# Nanobody variants against a Henriciella glutathione S-transferase domain-containing protein

The target is a glutathione S-transferase domain-containing protein from Henriciella.

Target sequence: MSDTRSKTMTKTDNTPIRAVLKLDCPFSLKFRIFVTEAGIADQFVFDVFEEGTRAYDEAKATLEKCAPEATFPAVETSPGTYMADSDTLIDHYAKAFSVDRKALPLLAYYEAGVFKAMTQMFQENREMKQKLEAA

Starting nanobody, numbered sequentially along the chain: QVQLQESGGGLVQAGGSLRLSCAASGTIFSDSDLGWYRQAPGKEREFVATIIDEDTTNYADSVKGRFTISRDNAKNTVYLQMNSLKPEDTAVYYCAVVPLDDPDNEYWGQGTQVTVSS

Structure prediction before any mutation:
């Protein structure tokens, strides 16, 4: 947290911010779209995990111990300490890098389009699963 | 871990209104489907309403037009405004938070009793 103040002032400030993402996660993609369109992706290193692999299982176990919730995306703000939730992360780094989140047309398009469609499908799938379990 | 606390239940006359609140601690609020469920005595738990954002809501047919789900991200709280209550709405109401990308990892509150007298 204390070291997320942003941009490099010296050589020692060149350490990239570690973000942990899930490959097929619309929330991870939302964060990656944001940092890329905001022009700050070069401040990050992205560790991308695929569900069903040992690496993913280990990353999720780390988040269960070290983050407020075991979800993706997450950012390691200090060794062993993570921040999570895609909008929390976006708002945090928009503030840190003086980015107007509302002035990012690709992020807005993603949020209004494919992202919204995918989250609606998640909700519908959950509703259908509940109907099948009740029958 | 996310912990959920429901409030706002009670006894109300038919035709009345109640507002349920569910406060969440340390949460994944924007990346989750938030919802209300209810269970009447001797019946299975049933879906009432869910919300992802203001534009992405879903309601059970039995409550459409009478109940409104909303969320306040700044307070980590989800609400259920229940109007035109009927005796059939009598149940324990549960709040749930379900990460959209990990739906088997559900978080549930302890429930709040709503009793609608005729």
């Amino acid at each position: 947290m204390s070291d997320t103040r942003s941009k490099t002032m010296t050589k020692t400030d060149n350490t990239p911010i570690r973000a942990v993402l899930k490959l097929d996660c619309p929330f991870s993609l939302k964060f990656r779209i944001f940092v890329t369109e905001a022009g700050i992706a070069d401040q990050f290193v992205f560790d991308v995990f695929e569900e069903g692999t040992r690496a993913y299982d280990e990353a999720k176990a780390t988040l269960e111990k070290c983050a407020p919730e075991a979800t993706f995306p997450a950012v390691e703000t200090s060794p062993g300490t993570y921040m999570a939730d895609s909008d929390t992360l976006i708002d945090h780094y928009a503030k840190a890098f003086s980015v107007d989140r509302k002035a990012l047309p690709l992020l807005a398009y993603y949020e209004a389009g494919v992202f919204k469609a995918m989250t609606q499908m998640f909700q519908e799938n959950r509703e259908m699963k509940q109907k099948l379990e009740a029958a | 871990q996310v912990q959920l606390q429901e409030s706002g239940g009670g006894l109300v006359q038919a035709g009345g209104s109640l507002r349920l609140s569910c406060a969440a601690s340390g949460t994944i609020f924007s990346d989750s489907d938030l919802g209300w469920y209810r269970q009447a005595p001797g019946k299975e738990r049933e879906f009432v309403a869910t919300i992802i954002d203001e534009d992405t809501t879903n309601y059970a047919d039995s409550v459409k037009g009478r109940f409104t789900i909303s969320r306040d991200n700044a307070k980590n709280t989800v609400y259920l405004q229940m109007n035109s209550l009927k005796p059939e709405d009598t149940a324990v109401y549960y709040c749930a938070v379900v990460p959209l990308d990990d739906p088997d990892n559900e978080y549930w509150g302890q429930g709040t009793q709503v009793t609608v007298s005729s």

All structures and outcomes here are computed, and no affinity measurement supports them.

## Variant 1: F29L, T56V, D101F

Together, F29L in CDR1, T56V in CDR2 and D101F in CDR3 rank far below the starting design, which remains the template. In the template, the binder's Phe29 and Thr56 only graze the target, whereas Asp101 forms a salt bridge with target Lys22 and rests against Cys25 and Phe27. Phenylalanine cannot keep that charge pair, but the variant has no reliable modelled placement, so the responsible mutation is unknown.

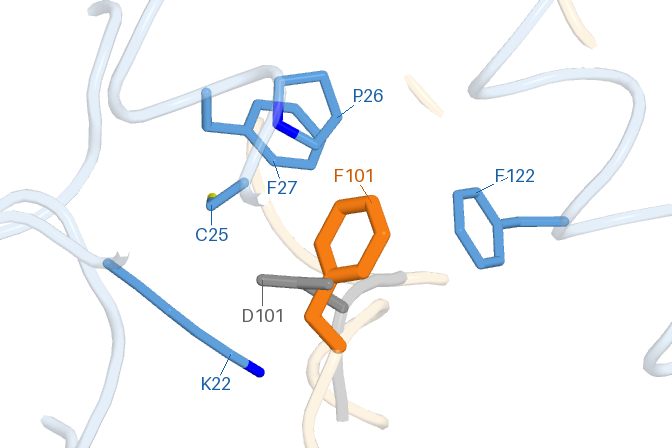
D101F near target Lys22, Cys25, Pro26, Phe27 and Phe122, with the old side chain in gray, the new one in orange and target residues in blue. Throughout, dashed lines are the polar contacts of just the one model drawn; some don't hold up in repeat predictions, and the text doesn't count them.

## Variant 2: D33E

D33E in CDR1 leaves the ranking about the same, and the template is retained. The binder's Asp33 lies against target Gln123 and hydrogen-bonds to it. Glutamate, longer by a methylene group, instead forms a salt bridge with target Arg126. The exchange of polar partners appears roughly even.

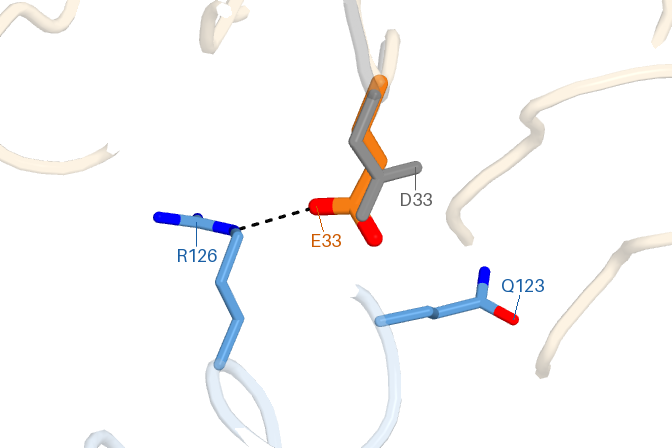
D33E with target Gln123 and Arg126.

## Variant 3: I28G

I28G in CDR1 is favored by the calculation and becomes the template. Ile28 only brushes target Asp85, and glycine makes similarly faint contact with Glu69, Asp85 and Thr88. The changes lie nearby: binder Thr27 settles against target Glu69, and binder Ser30 shifts its hydrogen bond from the side chain of target Asp87 to its backbone. Removing the bulky side chain may let the loop fit this acidic surface more comfortably.

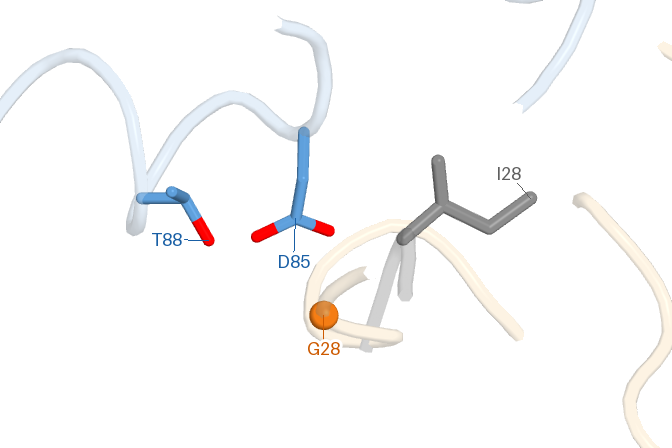
I28G with target Asp85 and Thr88, the old binder superimposed on the new pose.

## Variant 4: D33E, D102Q

With D33E in CDR1 and D102Q in CDR3, the modelled interaction gets stronger, and both mutations enter the template. Binder residue 33 bonds to target Gln123 and Arg126 both before and after the change. Gln102 replaces the aspartate's salt bridge to target Lys60 with hydrogen bonds to Lys60 and Tyr56, while neighboring Asp101 loses a backbone hydrogen bond to target Lys22. The longer, neutral amide may contribute, since D33E alone made little difference, although that comparison used an earlier template.

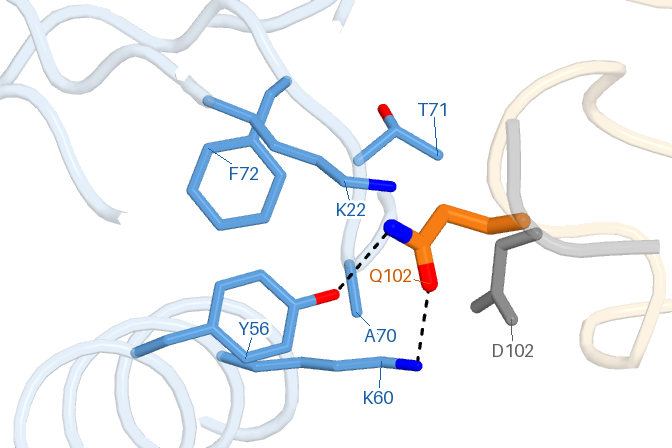
D102Q with target Lys22, Tyr56, Lys60 and Phe72.

## Variant 5: D31N, E33D, T50L

The combination of D31N and E33D in CDR1 with T50L in CDR2 is expected to be a much weaker binder and is dropped. No dependable pose emerges. In the template, Asp31 hydrogen-bonds to the side chain and backbone of target Ser86 and touches Phe27, Glu33 engages Gln123 and Arg126, and Thr50 hardly reaches Gln123. Earlier designs tolerate Asp33, so suspicion falls on the altered hydrogen bonding of Asn31 or the nonpolar bulk of Leu50, without separating them.

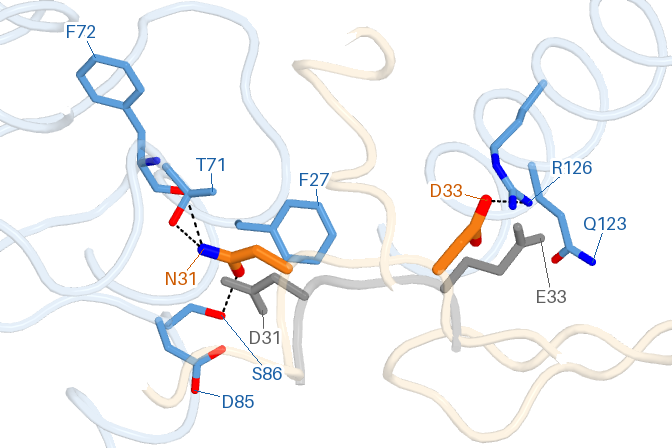
D31N and E33D with target Phe27, Asp85, Ser86, Gln123 and Arg126.

## Variant 6: L100T, N105Q

L100T and N105Q, both in CDR3, rank lower than the template and are not kept. The binder's Leu100 contacts target Phe27, Thr119 and Phe122; the smaller, more polar threonine reaches only the aromatic rings. Gln105 loses the hydrogen bond that asparagine makes to the backbone of target Ala70. Either loss could account for the decline.

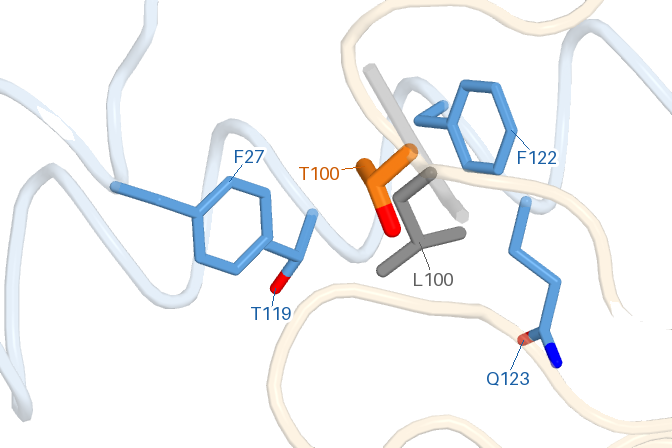
L100T with target Phe27, Thr119, Phe122 and Gln123.

## Variant 7: L100A, D101F, N105R

The CDR3 mutations L100A, D101F and N105R rank about level with the template, which stays in place. Ala100 retains target Phe27 and Phe122 but gives up Thr119. Phe101 exchanges the Lys22 salt bridge for a backbone hydrogen bond, removes a negative charge near target Asp24, and lies against Pro26, Met118 and Phe122. Arg105 trades the Ala70 hydrogen bond for a salt bridge with target Glu64, while binder Gln102 loses its hydrogen bonds. Gains and losses seem to cancel, and Phe101 is evidently tolerated in this setting.

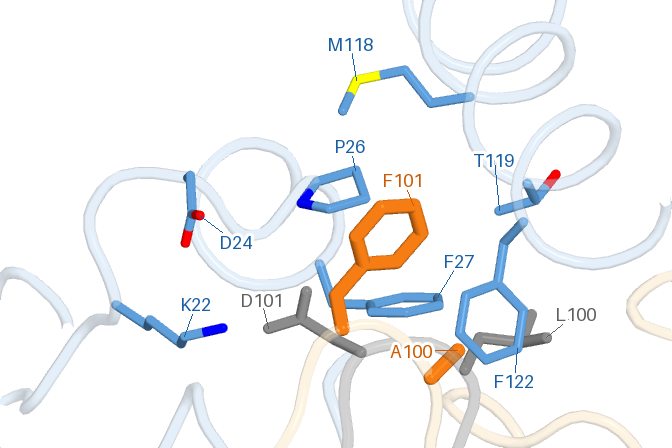
D101F and L100A with target Lys22, Asp24, Pro26, Phe27, Met118 and Phe122.

## Variant 8: G28D

G28D in CDR1 is strongly disfavored by the calculation and is discarded. Where glycine makes little contact, aspartate hydrogen-bonds to target Thr88 but presses its carboxylate close to target Asp85. Binder Ser30 also loses its bond to the Asp87 backbone. Charge repulsion and a disturbed loop probably outweigh the new hydrogen bond.

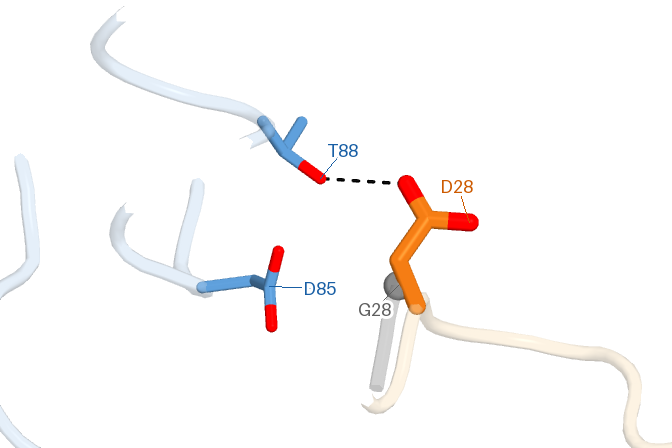
G28D with target Asp85 and Thr88.

## Variant 9: L100V, Q102N

The modelled interaction gets weaker with L100V and Q102N in CDR3, so the template stands. Val100 keeps the leucine's contacts with target Phe27 and Phe122 but not Thr119. Asn102, shorter than glutamine, no longer hydrogen-bonds to target Tyr56 or Lys60. Binder Pro99 and Asp101 also lose contact with target Thr71 and Phe27, respectively, suggesting a shift in the loop that cannot be assigned to either mutation.

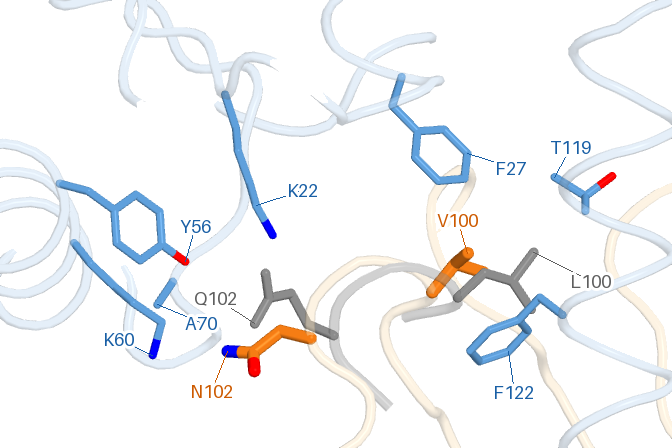
L100V and Q102N with target Phe27, Tyr56, Lys60, Thr119 and Phe122.

## Variant 10: T50R, L100V, Y107F

T50R in CDR2, with L100V and Y107F in CDR3, is expected to give a stronger binder, and all three are carried forward. Threonine scarcely reaches target Gln123, whereas Arg50 lies along Gln123 and Arg126, despite sharing the latter's charge. Binder Thr57 and Asn58 also gain contact with Gln123. Val100 again keeps the aromatic contacts without Thr119, position 107 loses its faint contact with target Glu69 and Ala70, and Gln102 loses its hydrogen bonds. A closer fit of CDR2 is a plausible explanation, though no mutation is isolated.

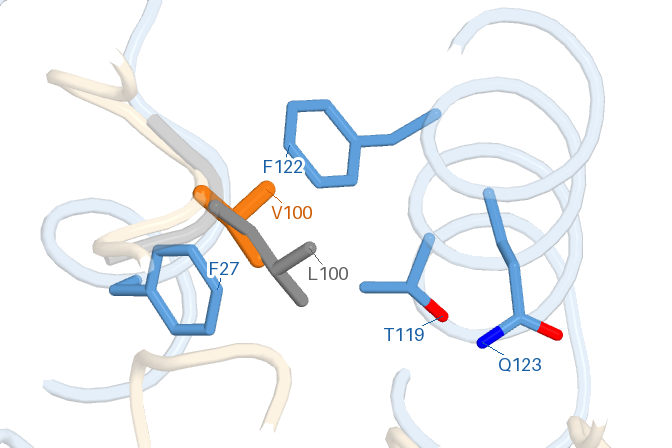
L100V with target Phe27, Thr119, Phe122 and Gln123.

## Variant 11: E33P, D53I

E33P in CDR1 and D53I in CDR2 rank far lower and are rejected. The variant cannot be placed reliably on the target. In the template, Glu33 touches target Phe122, hydrogen-bonds to Gln123 and pairs with Arg126, while Asp53 pairs with target Lys116. Neither replacement can form those salt bridges, and proline also constrains the backbone, so both mutations may contribute.

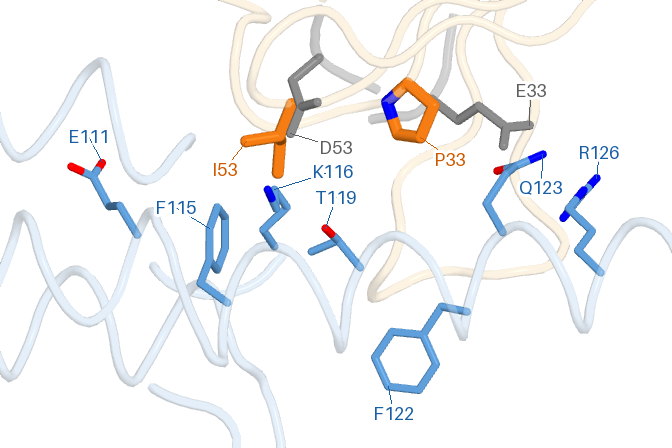
E33P and D53I with target Lys116, Thr119, Phe122, Gln123 and Arg126.

## Variant 12: E33K

E33K alone is expected to yield a far weaker binder, and the template is unchanged. The model again finds no trustworthy pose. Lysine removes the salt bridge to target Arg126 and would put a positive charge in its place. Since aspartate and glutamate are both tolerated, the sign of the charge at binder position 33 appears to matter more than side-chain length.

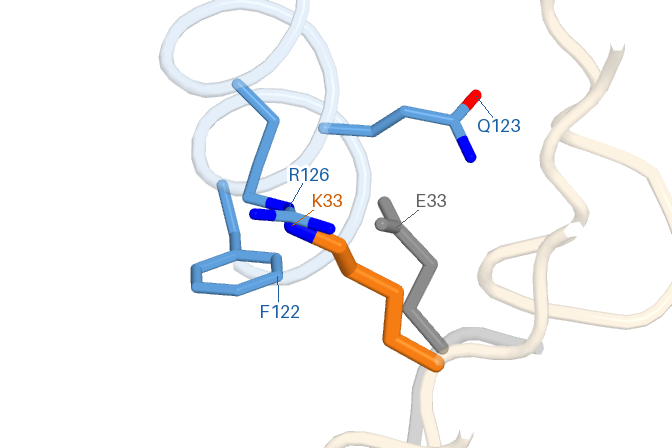
E33K with target Phe122, Gln123 and Arg126, the variant superimposed on the earlier design's pose.

## Variant 13: G28I, N58K

G28I in CDR1 together with N58K in CDR2 is disfavored by the calculation and set aside. Lys58 replaces a hydrogen bond to target Glu127 with salt bridges to Glu124 and Glu127, although binder Arg50 loses contact with Gln123. Ile28 takes over the contact with target Glu69 from binder Thr27, and Ser30 loses its bond to the Asp87 backbone. This reverses the changes seen in variant 3, so isoleucine may be the liability; the separate effect of lysine is unknown.

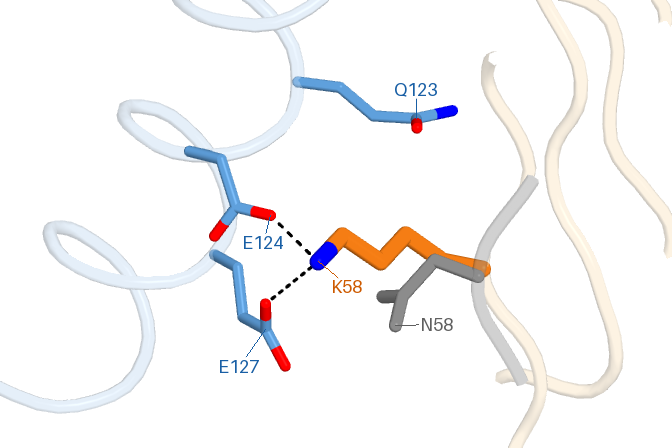
N58K with target Gln123, Glu124 and Glu127.

## Variant 14: T56V, V100A, P103D

T56V in CDR2, combined with V100A and P103D in CDR3, weakens the modelled interaction and is not adopted. Val56 preserves the threonine's contacts with target Gln120 and Gln123 and adds Thr119. Ala100 gains a backbone hydrogen bond to target Arg126, and Asp103 a salt bridge with Lys129, but both positions lose contact with Phe122. Binder Glu33 loses Phe122 and its Gln123 hydrogen bond, and framework Tyr37 loses its bond to Arg126. These losses seem to outweigh the gains.

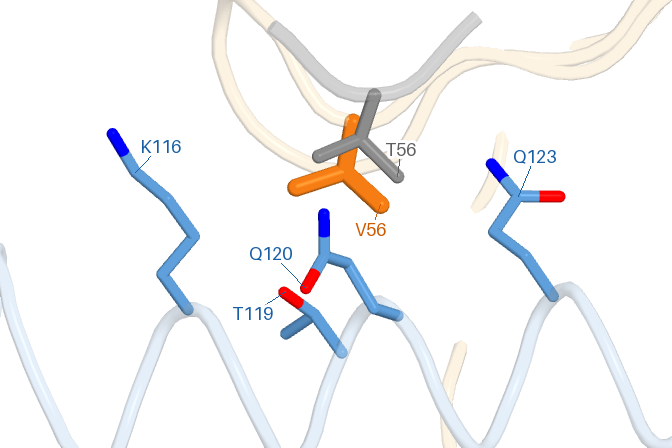
T56V with target Lys116, Thr119, Gln120 and Gln123.

## Variant 15: T56H, T57L

The CDR2 pair T56H and T57L ranks lower, leaving the template as it is. His56 gains contact with target Thr119 and a hydrogen bond to Gln120, but lacks the threonine's backbone bond to Gln123. Position 57 keeps its own backbone bond to Gln123 as leucine. Binder Glu33 loses its hydrogen bond to that glutamine and Arg50 its contact, suggesting that the larger side chains loosen the fit around it.

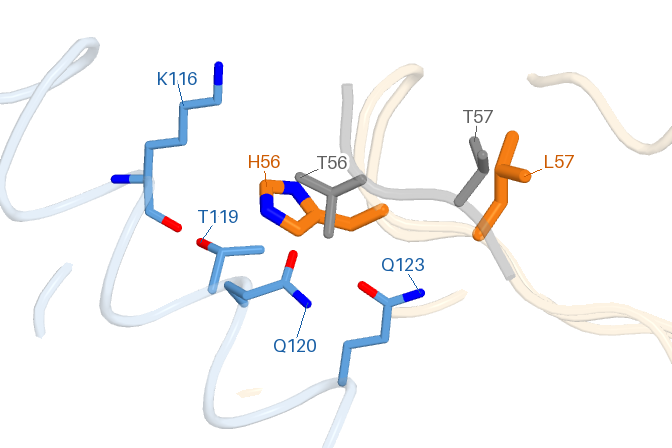
T56H and T57L with target Lys116, Thr119, Gln120 and Gln123.

## Variant 16: G28P, D53G

G28P in CDR1 with D53G in CDR2 is strongly disfavored by the calculation, and neither is retained. Pro28 contacts target Glu69 in place of binder Thr27 and restricts a backbone that glycine leaves flexible. Gly53 loses the salt bridge to target Lys116 and makes no lasting contact. Binder Glu33 also loses its hydrogen bond to Gln123. Either mutation, or both, could explain the large decline.

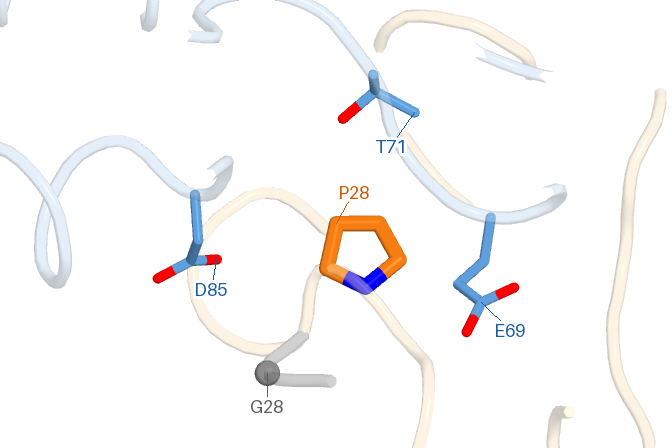
G28P with target Glu69, Thr71 and Asp85, the old binder superimposed on the new pose.

## Final design: I28G, D33E, T50R, L100V, D102Q, Y107F

Variant 10 is the best design overall. It ranks far above the starting nanobody, and its interface is predicted with confidence.

Final sequence: QVQLQESGGGLVQAGGSLRLSCAASGTGFSDSELGWYRQAPGKEREFVARIIDEDTTNYADSVKGRFTISRDNAKNTVYLQMNSLKPEDTAVYYCAVVPVDQPDNEFWGQGTQVTVSS

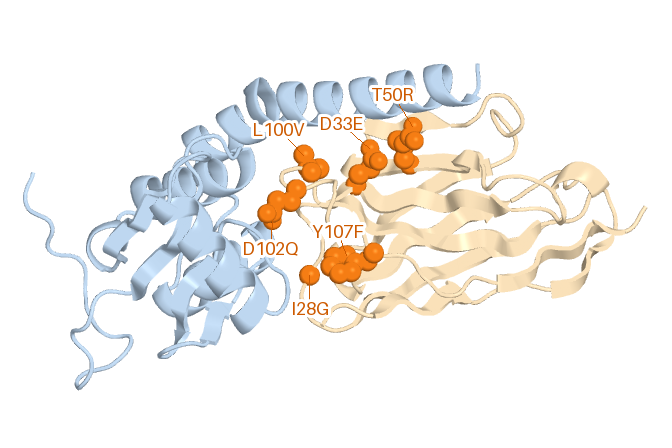
The final complex, with the target in pale blue, the binder in pale orange and side chains that differ from the start as orange spheres.

## What the predictions favor

At the target's Asp85–Asp87 loop, the predictions favor glycine at binder position 28, with Ser30 and Asp31 supplying hydrogen bonds. Aspartate at 28 is strongly disfavored, and variants with isoleucine or proline there also rank lower.

Along the target helix bearing Gln123 and Arg126, the clearest preference is for an acidic side chain at binder position 33. The best design surrounds these residues with Tyr37, Arg50, Val98 and positions 56 to 58, and pairs Asp53 and Asp55 with target Lys116. Both variants lacking Asp53 rank far lower, though each carries another mutation.

In CDR3, the best design places a nonpolar Val100 against target Phe27 and Phe122, with Pro103 also touching Phe122. Leucine at 100 is accommodated too, and no variant isolates the best size. Asp101 pairs with target Lys22 but can be replaced in at least one combination.

The predictions argue against an added negative charge beside target Asp85, lysine at binder position 33, and changes that loosen the contacts around target Gln123. A new salt bridge or hydrogen bond does not ensure a higher rank when neighboring contacts are lost.